Side-chain swaps in an antibody Fv against ribosomal protein uL29

The target is bacterial large ribosomal subunit protein uL29: MKIADIRKQSTNELATSATSMREEIAELKRRMHVGEVQNVKILREKRKDLARMLTVLSEQLAKEAV

The starting Fv, numbered sequentially along each chain, is: VH: QVQLQESGPGLVKPSETLSLTCTVSGGSVISSNYAWGWIRQPPGKGLEWIGSIGYKERTGYNPSLKSRVTISVDTSKNQFSLKMNSMTAADTAVYYCARVDIGFDSNGNLLPPDAFHYWGQGTLVTVSS VL: QSALTQPPSVSGAPGQRVAISCTGSSAYIGPGSSVHWYQQLPRTAPKLLIYGNSNRASGVPDRFSGSQSGTSASLVITGLQPEDEADYFCQSRDRKRKLKVFGTGTKVTVL

All structures and binding outcomes here are predictions, with no experimental affinity data behind them.

Mutant 1. Heavy-chain Ala35Gly + Leu111Thr alters an alanine that rests against target Ala65 and a leucine that grazes target Leu61. With these swaps, binding is expected to decrease relative to the starting design, which remains the template, the best design so far. Neither new residue keeps a steady contact, probably because both offer less nonpolar surface.

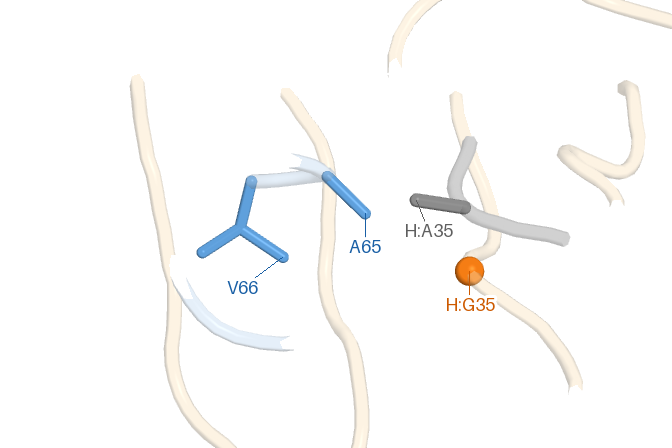
Heavy-chain Ala35Gly near target Ala65 and Val66, with the old side chain gray, the new one orange and target residues blue. Only one of the repeated predictions is pictured each time, with dashes for its possible hydrogen bonds; some don't hold up in repeat predictions, and the text doesn't count them.

Mutant 2. Heavy-chain Ile102Leu + light-chain Lys100Asn changes a CDR-H3 residue lying against target Leu61 and Ala65, and a lysine that hydrogen-bonds to the backbone of target Glu64 and Val66. Swap these in and the Fv ends up a stronger predicted binder, becoming the template. Leu102 additionally reaches target Ala62, perhaps because its branch lies farther from the backbone. Asn100 makes no lasting contact, but light-chain Arg93 takes over the backbone hydrogen bonds and cedes its Glu64 salt bridge to light-chain Arg95. Either swap could account for the gain.

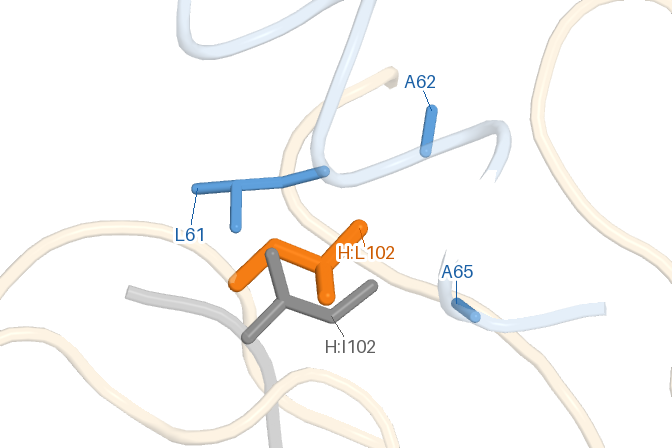
Heavy-chain Ile102Leu beside target Leu61, Ala62 and Ala65.

Mutant 3. Heavy-chain Gly60Trp + light-chain Lys98Trp replaces two residues that just brush target Val66. For predicted binding, the pair is very harmful. No reliable bound arrangement emerges, possibly because there is too little room for tryptophans around the target's C-terminus.

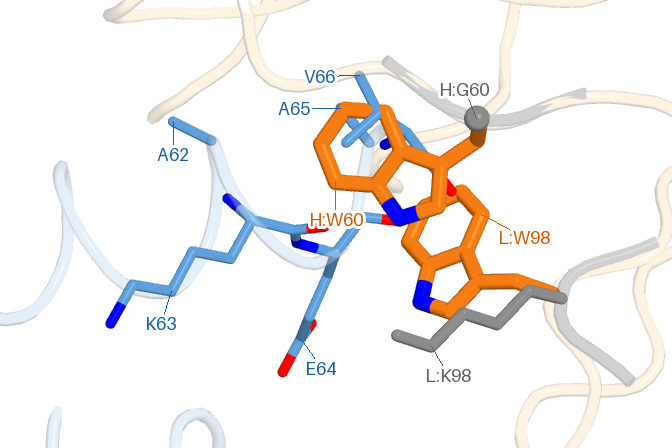
Light-chain Lys98Trp and heavy-chain Gly60Trp, overlaid on the template's pose beside target Ala62 to Val66.

Mutant 4. Heavy-chain Ser52Trp + Pro113Phe changes a serine touching target Val66 and a proline set against target Leu61, Glu64 and Ala65. Binding is expected to fall far below the template's. The complex cannot be modelled with confidence. Both aromatics may crowd the end of the helix, and losing proline may also loosen CDR-H3.

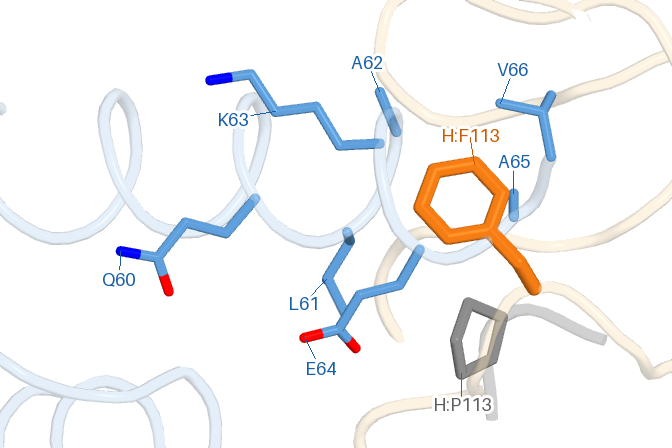
Heavy-chain Pro113Phe, overlaid on the template's pose beside target Gln60 to Val66.

Mutant 5. Heavy-chain Leu102Met + Gly103Asn alters the leucine covering target Leu61, Ala62 and Ala65, and a glycine that skims Leu61. The Fv ends up a much weaker predicted binder. Met102 keeps the same partners and Asn103 has no steady one, so the contacts do little to explain so large a drop. The loop may need glycine's backbone freedom.

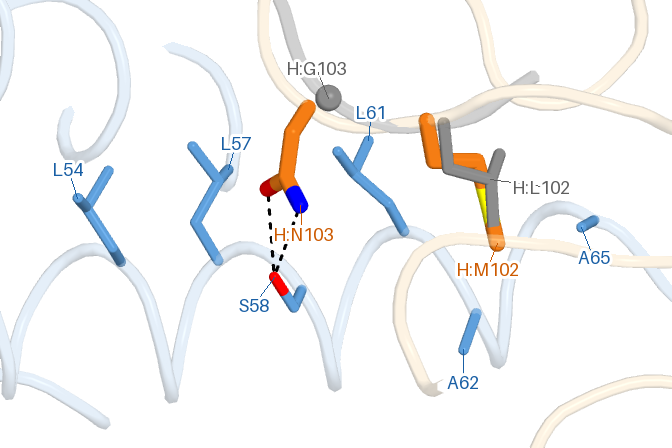
Heavy-chain Leu102Met and Gly103Asn near target Leu57, Ser58, Leu61, Ala62 and Ala65.

Mutant 6. Heavy-chain Glu57Gly + Leu102Ile changes a glutamate with no stable target contact and the leucine against target Leu61, Ala62 and Ala65. The combination is predicted to harm binding. Gly57 also stays clear of the target, while Ile102 retains only Leu61. This supports leucine as the better fit, although the glycine may contribute indirectly.

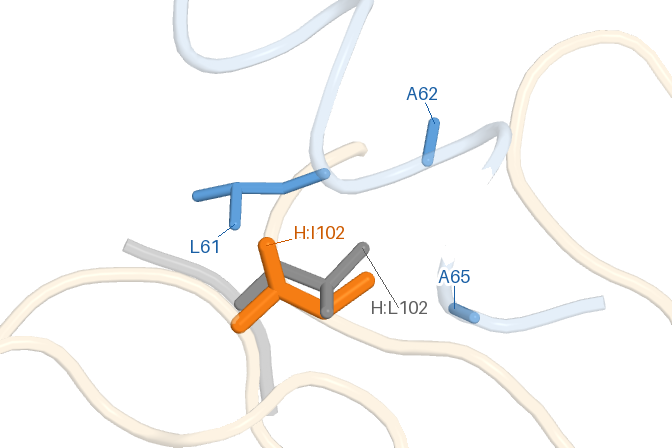
Heavy-chain Leu102Ile beside target Leu61, Ala62 and Ala65.

Mutant 7. Heavy-chain Ser52Thr + Phe104Leu replaces the serine at target Val66 and a phenylalanine lying against target Ala15 and Leu57. Binding is expected to increase, and this mutant becomes the template. Thr52 still meets Val66, while Leu104 adds target Arg22 and Leu54, suggesting that it settles between the two helices better than a flat ring does. Heavy-chain Asn33 and the Leu102 backbone now hydrogen-bond to target Ser58, and heavy-chain Tyr55 meets target Glu59. In exchange, Leu102 leaves target Ala65, and heavy-chain Leu110 and Pro113 leave target Leu61.

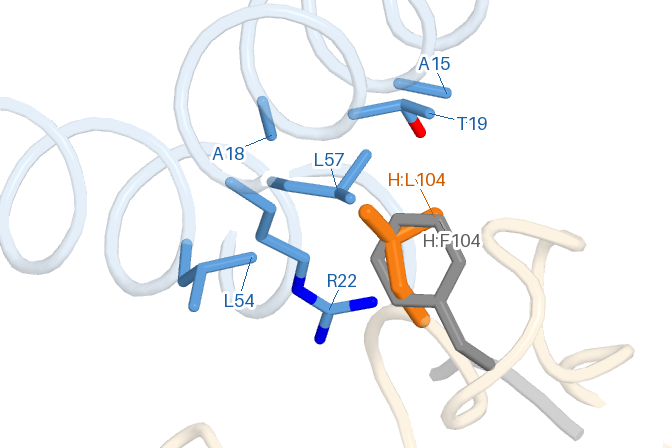
Heavy-chain Phe104Leu among target Ala15, Arg22, Leu54 and Leu57.

Mutant 8. Heavy-chain Val100Ile + Leu104Phe changes a valine without steady target contact and the leucine bridging target Ala15, Arg22, Leu54 and Leu57. The result is a weaker predicted binder. Ile100 stays off the target, and Phe104 reaches only Ala15 and Leu57. Heavy-chain Leu110 regains target Leu61, but the hydrogen bonds to target Ser58 and the contact with Glu59 vanish, suggesting that the ring changes how the Fv sits.

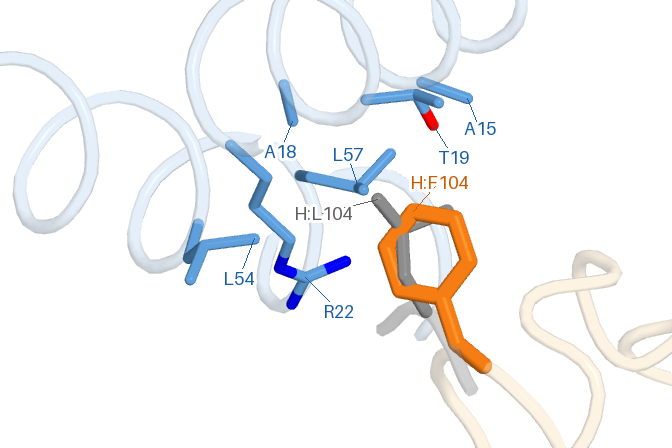
Heavy-chain Leu104Phe among target Ala15, Arg22, Leu54 and Leu57.

Mutant 9. Heavy-chain Leu104Phe + light-chain Arg93Tyr alters the same bridging leucine and the arginine that hydrogen-bonds to the backbone of target Glu64 and Val66. For modelled binding, this is severely harmful. The Fv has no dependable placement. Other designs with Phe104 do dock, so losing the arginine's charge and hydrogen bonds probably adds to the damage.

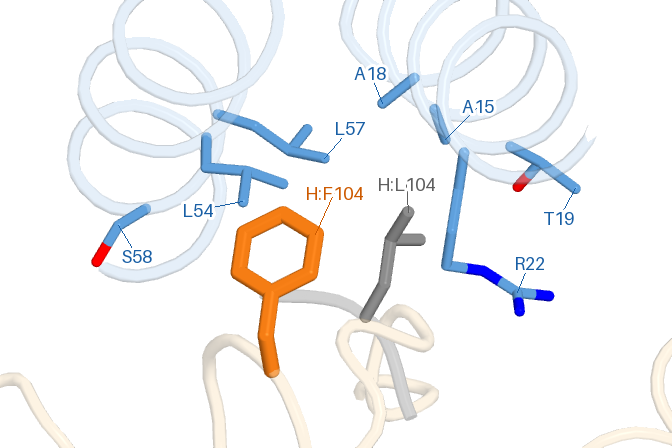
Heavy-chain Leu104Phe near target Ala15, Arg22, Leu54, Leu57 and Ser58.

Mutant 10. Heavy-chain Gly103Phe + Pro113Phe replaces a glycine lightly touching target Leu57, Ser58 and Leu61, and the proline against target Glu64 and Ala65. Binding is expected to drop sharply relative to the template. The bound position becomes uncertain, plausibly because the rings disturb a loop that runs close along the helix.

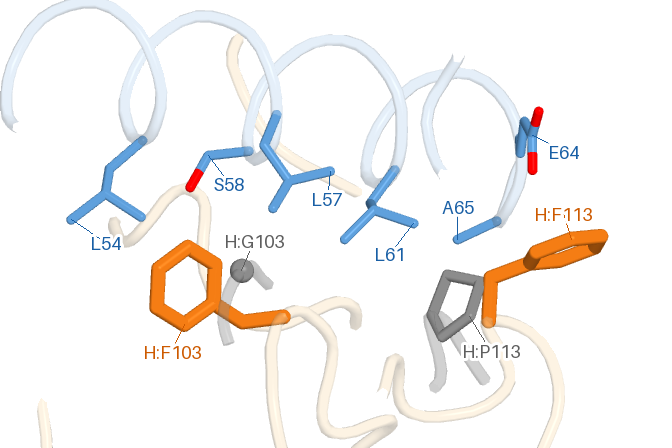
Heavy-chain Pro113Phe and Gly103Phe along target Leu57, Ser58, Leu61, Glu64 and Ala65.

Mutant 11. Heavy-chain Asn33Ser + Leu102Phe changes both residues that hydrogen-bond to target Ser58, the leucine also lying against Ser58, Leu61 and Ala62. The Fv ends up binding more weakly in the prediction. Phe102 adds target Ala65, and heavy-chain Leu110 and Pro113 regain Leu61, but neither new residue bonds to Ser58. Contacts with target Glu59 and Ala15 are lost, as is the light-chain Arg93 bond to target Val66. Extra nonpolar contact apparently does not offset these losses.

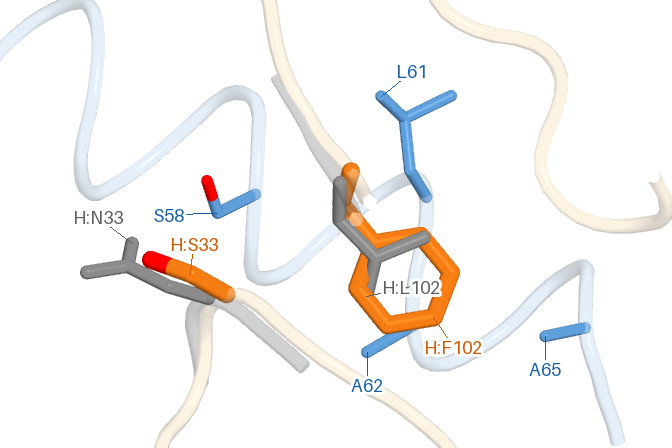
Heavy-chain Leu102Phe and Asn33Ser beside target Ser58, Leu61, Ala62 and Ala65.

Mutant 12. Heavy-chain Gly103Leu + Pro113Tyr alters the glycine skirting target Leu57, Ser58 and Leu61, and the proline at target Glu64 and Ala65. The effect on predicted binding is strongly harmful. Tyr113 keeps the proline's partners, Leu103 contacts target Leu54, Leu57 and Ser58, and the heavy-chain Gly108 backbone bonds to target Thr19. However, heavy-chain Leu102 loses Ser58 and Leu104 loses Leu54, so the added bulk seems to displace better-placed neighbours.

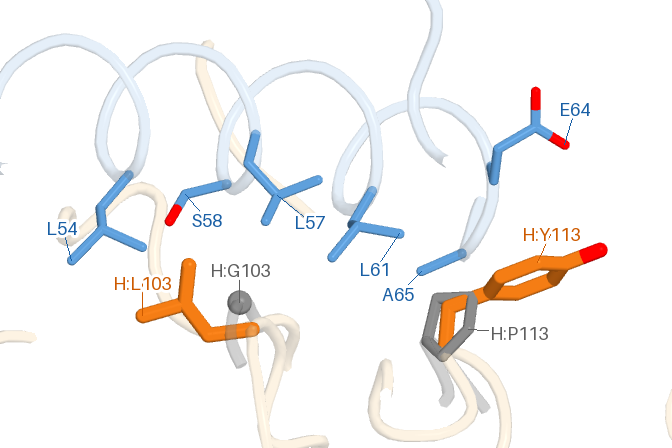
Heavy-chain Pro113Tyr and Gly103Leu along target Leu54, Leu57, Ser58, Glu64 and Ala65.

Mutant 13. Heavy-chain Leu104Phe + Gly108Thr changes the leucine between the helices and a glycine at the fringe of target Thr19 and Arg22. Binding is expected to decrease. Thr108 finds no steady partner, and Phe104 gives up target Arg22 and Leu54. The interactions with target Ser58 and Glu59 disappear just as in mutant 8, pointing to the shared phenylalanine as the likely cause.

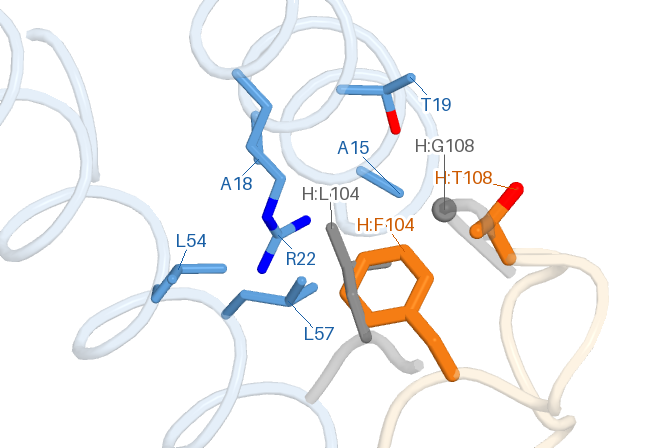
Heavy-chain Leu104Phe among target Ala15, Thr19, Arg22, Leu54 and Leu57.

Mutant 14. Heavy-chain Thr59Ile + Gly60Tyr replaces two CDR-H2 residues in glancing contact with target Val66. Swap these in and the Fv is a far weaker predicted binder. The modelled complex is unreliable. As in mutant 3, an aromatic at position 60 may crowd the target's terminus, though neither mutant tests this alone.

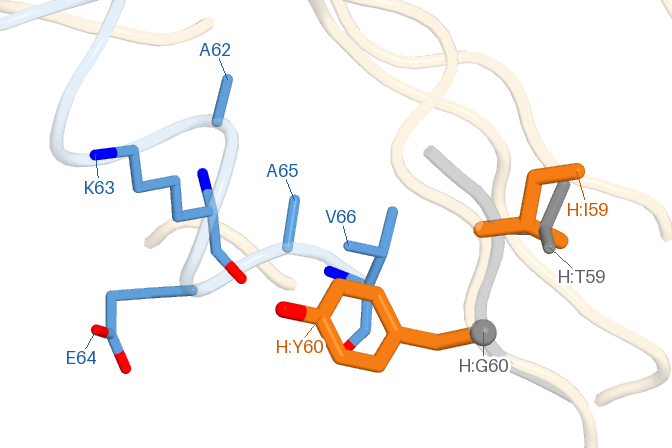
Heavy-chain Gly60Tyr and Thr59Ile, overlaid on the template's pose beside target Ala62 to Val66.

Mutant 15. Heavy-chain Tyr55Gly + Leu104Val alters the tyrosine resting on target Glu59 and the leucine spanning target Ala15, Arg22, Leu54 and Leu57. For predicted binding, the pair is detrimental. Gly55 merely grazes target Ala62, and Val104 keeps only Ala15. Valine appears too short to span the helices, and the missing tyrosine ring may add to the loss.

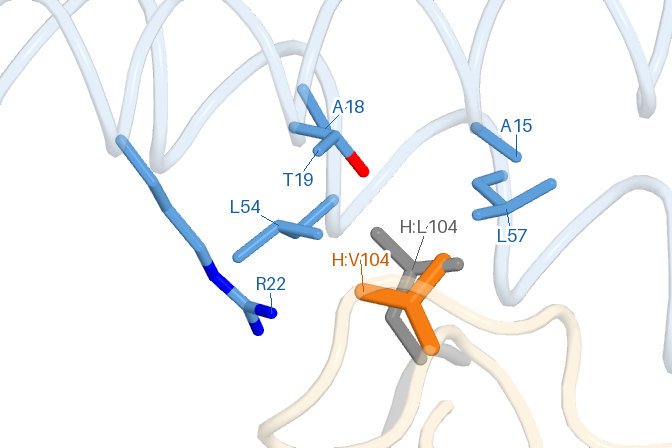
Heavy-chain Leu104Val among target Ala15, Arg22, Leu54 and Leu57.

Mutant 16. Heavy-chain Pro113Lys + light-chain Arg93Lys changes the proline against target Glu64 and Ala65, and the arginine bonded to the backbone of target Glu64 and Val66. Binding is expected to decrease greatly. Lys113 adds target Leu61 and a salt bridge to Glu64, while Lys93 bonds to the Ala65 backbone instead. Heavy-chain Ser32 meets target Ser58 and Glu59, but Leu102 loses Ser58. The new charge pair probably cannot replace proline's rigidity or arginine's forked hydrogen-bond donor.

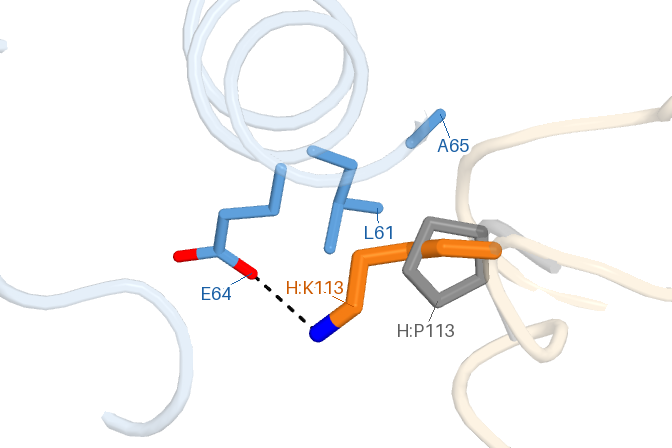
Heavy-chain Pro113Lys beside target Leu61, Glu64 and Ala65.

The best design overall is mutant 7, which carries heavy-chain Ser52Thr + Ile102Leu + Phe104Leu and light-chain Lys100Asn. It is predicted to bind far better than the starting Fv, with moderate confidence in the modelled interface.

Its sequence is: VH: QVQLQESGPGLVKPSETLSLTCTVSGGSVISSNYAWGWIRQPPGKGLEWIGTIGYKERTGYNPSLKSRVTISVDTSKNQFSLKMNSMTAADTAVYYCARVDLGLDSNGNLLPPDAFHYWGQGTLVTVSS VL: QSALTQPPSVSGAPGQRVAISCTGSSAYIGPGSSVHWYQQLPRTAPKLLIYGNSNRASGVPDRFSGSQSGTSASLVITGLQPEDEADYFCQSRDRKRKLNVFGTGTKVTVL

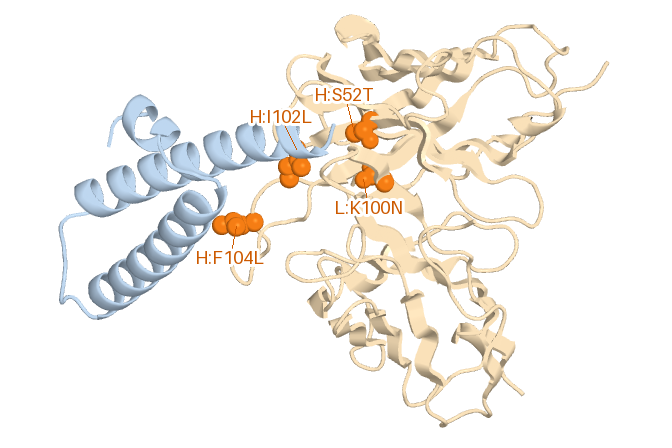
The final complex, with the target pale blue, the Fv pale orange and the side chains that differ from the start as orange spheres.

Against this target, the predictions favor a CDR-H3 that lies close along the C-terminal helix and presents medium-sized aliphatic side chains. Heavy-chain position 104 suits leucine, which spans target Ala15, Arg22, Leu54 and Leu57 where phenylalanine and valine reach less. Heavy-chain position 102 also suits leucine, against target Ser58, Leu61 and Ala62. Heavy-chain Leu110 adds nonpolar contact at target Ala15 and Leu57, Tyr55 meets target Glu59, and the compact Thr52 meets target Val66.

The favored hydrogen bonds join heavy-chain Asn33 and the Leu102 backbone to target Ser58, the heavy-chain Asp105 backbone to target Arg22, and light-chain Arg93 to the backbone of target Glu64 and Val66. Heavy-chain Arg58 contacts target Lys63, though their like charges make this a possible weak point.

The predictions argue against large aromatics near target Val66 and against replacing heavy-chain Gly60, Gly103 or Pro113, or light-chain Arg93. Every mutant that changes one of these is predicted to bind far more weakly, although each carries two swaps, so the individual effects remain inferred. New contacts, even a salt bridge, are not favored when they come at the cost of the hydrogen bonds to target Ser58.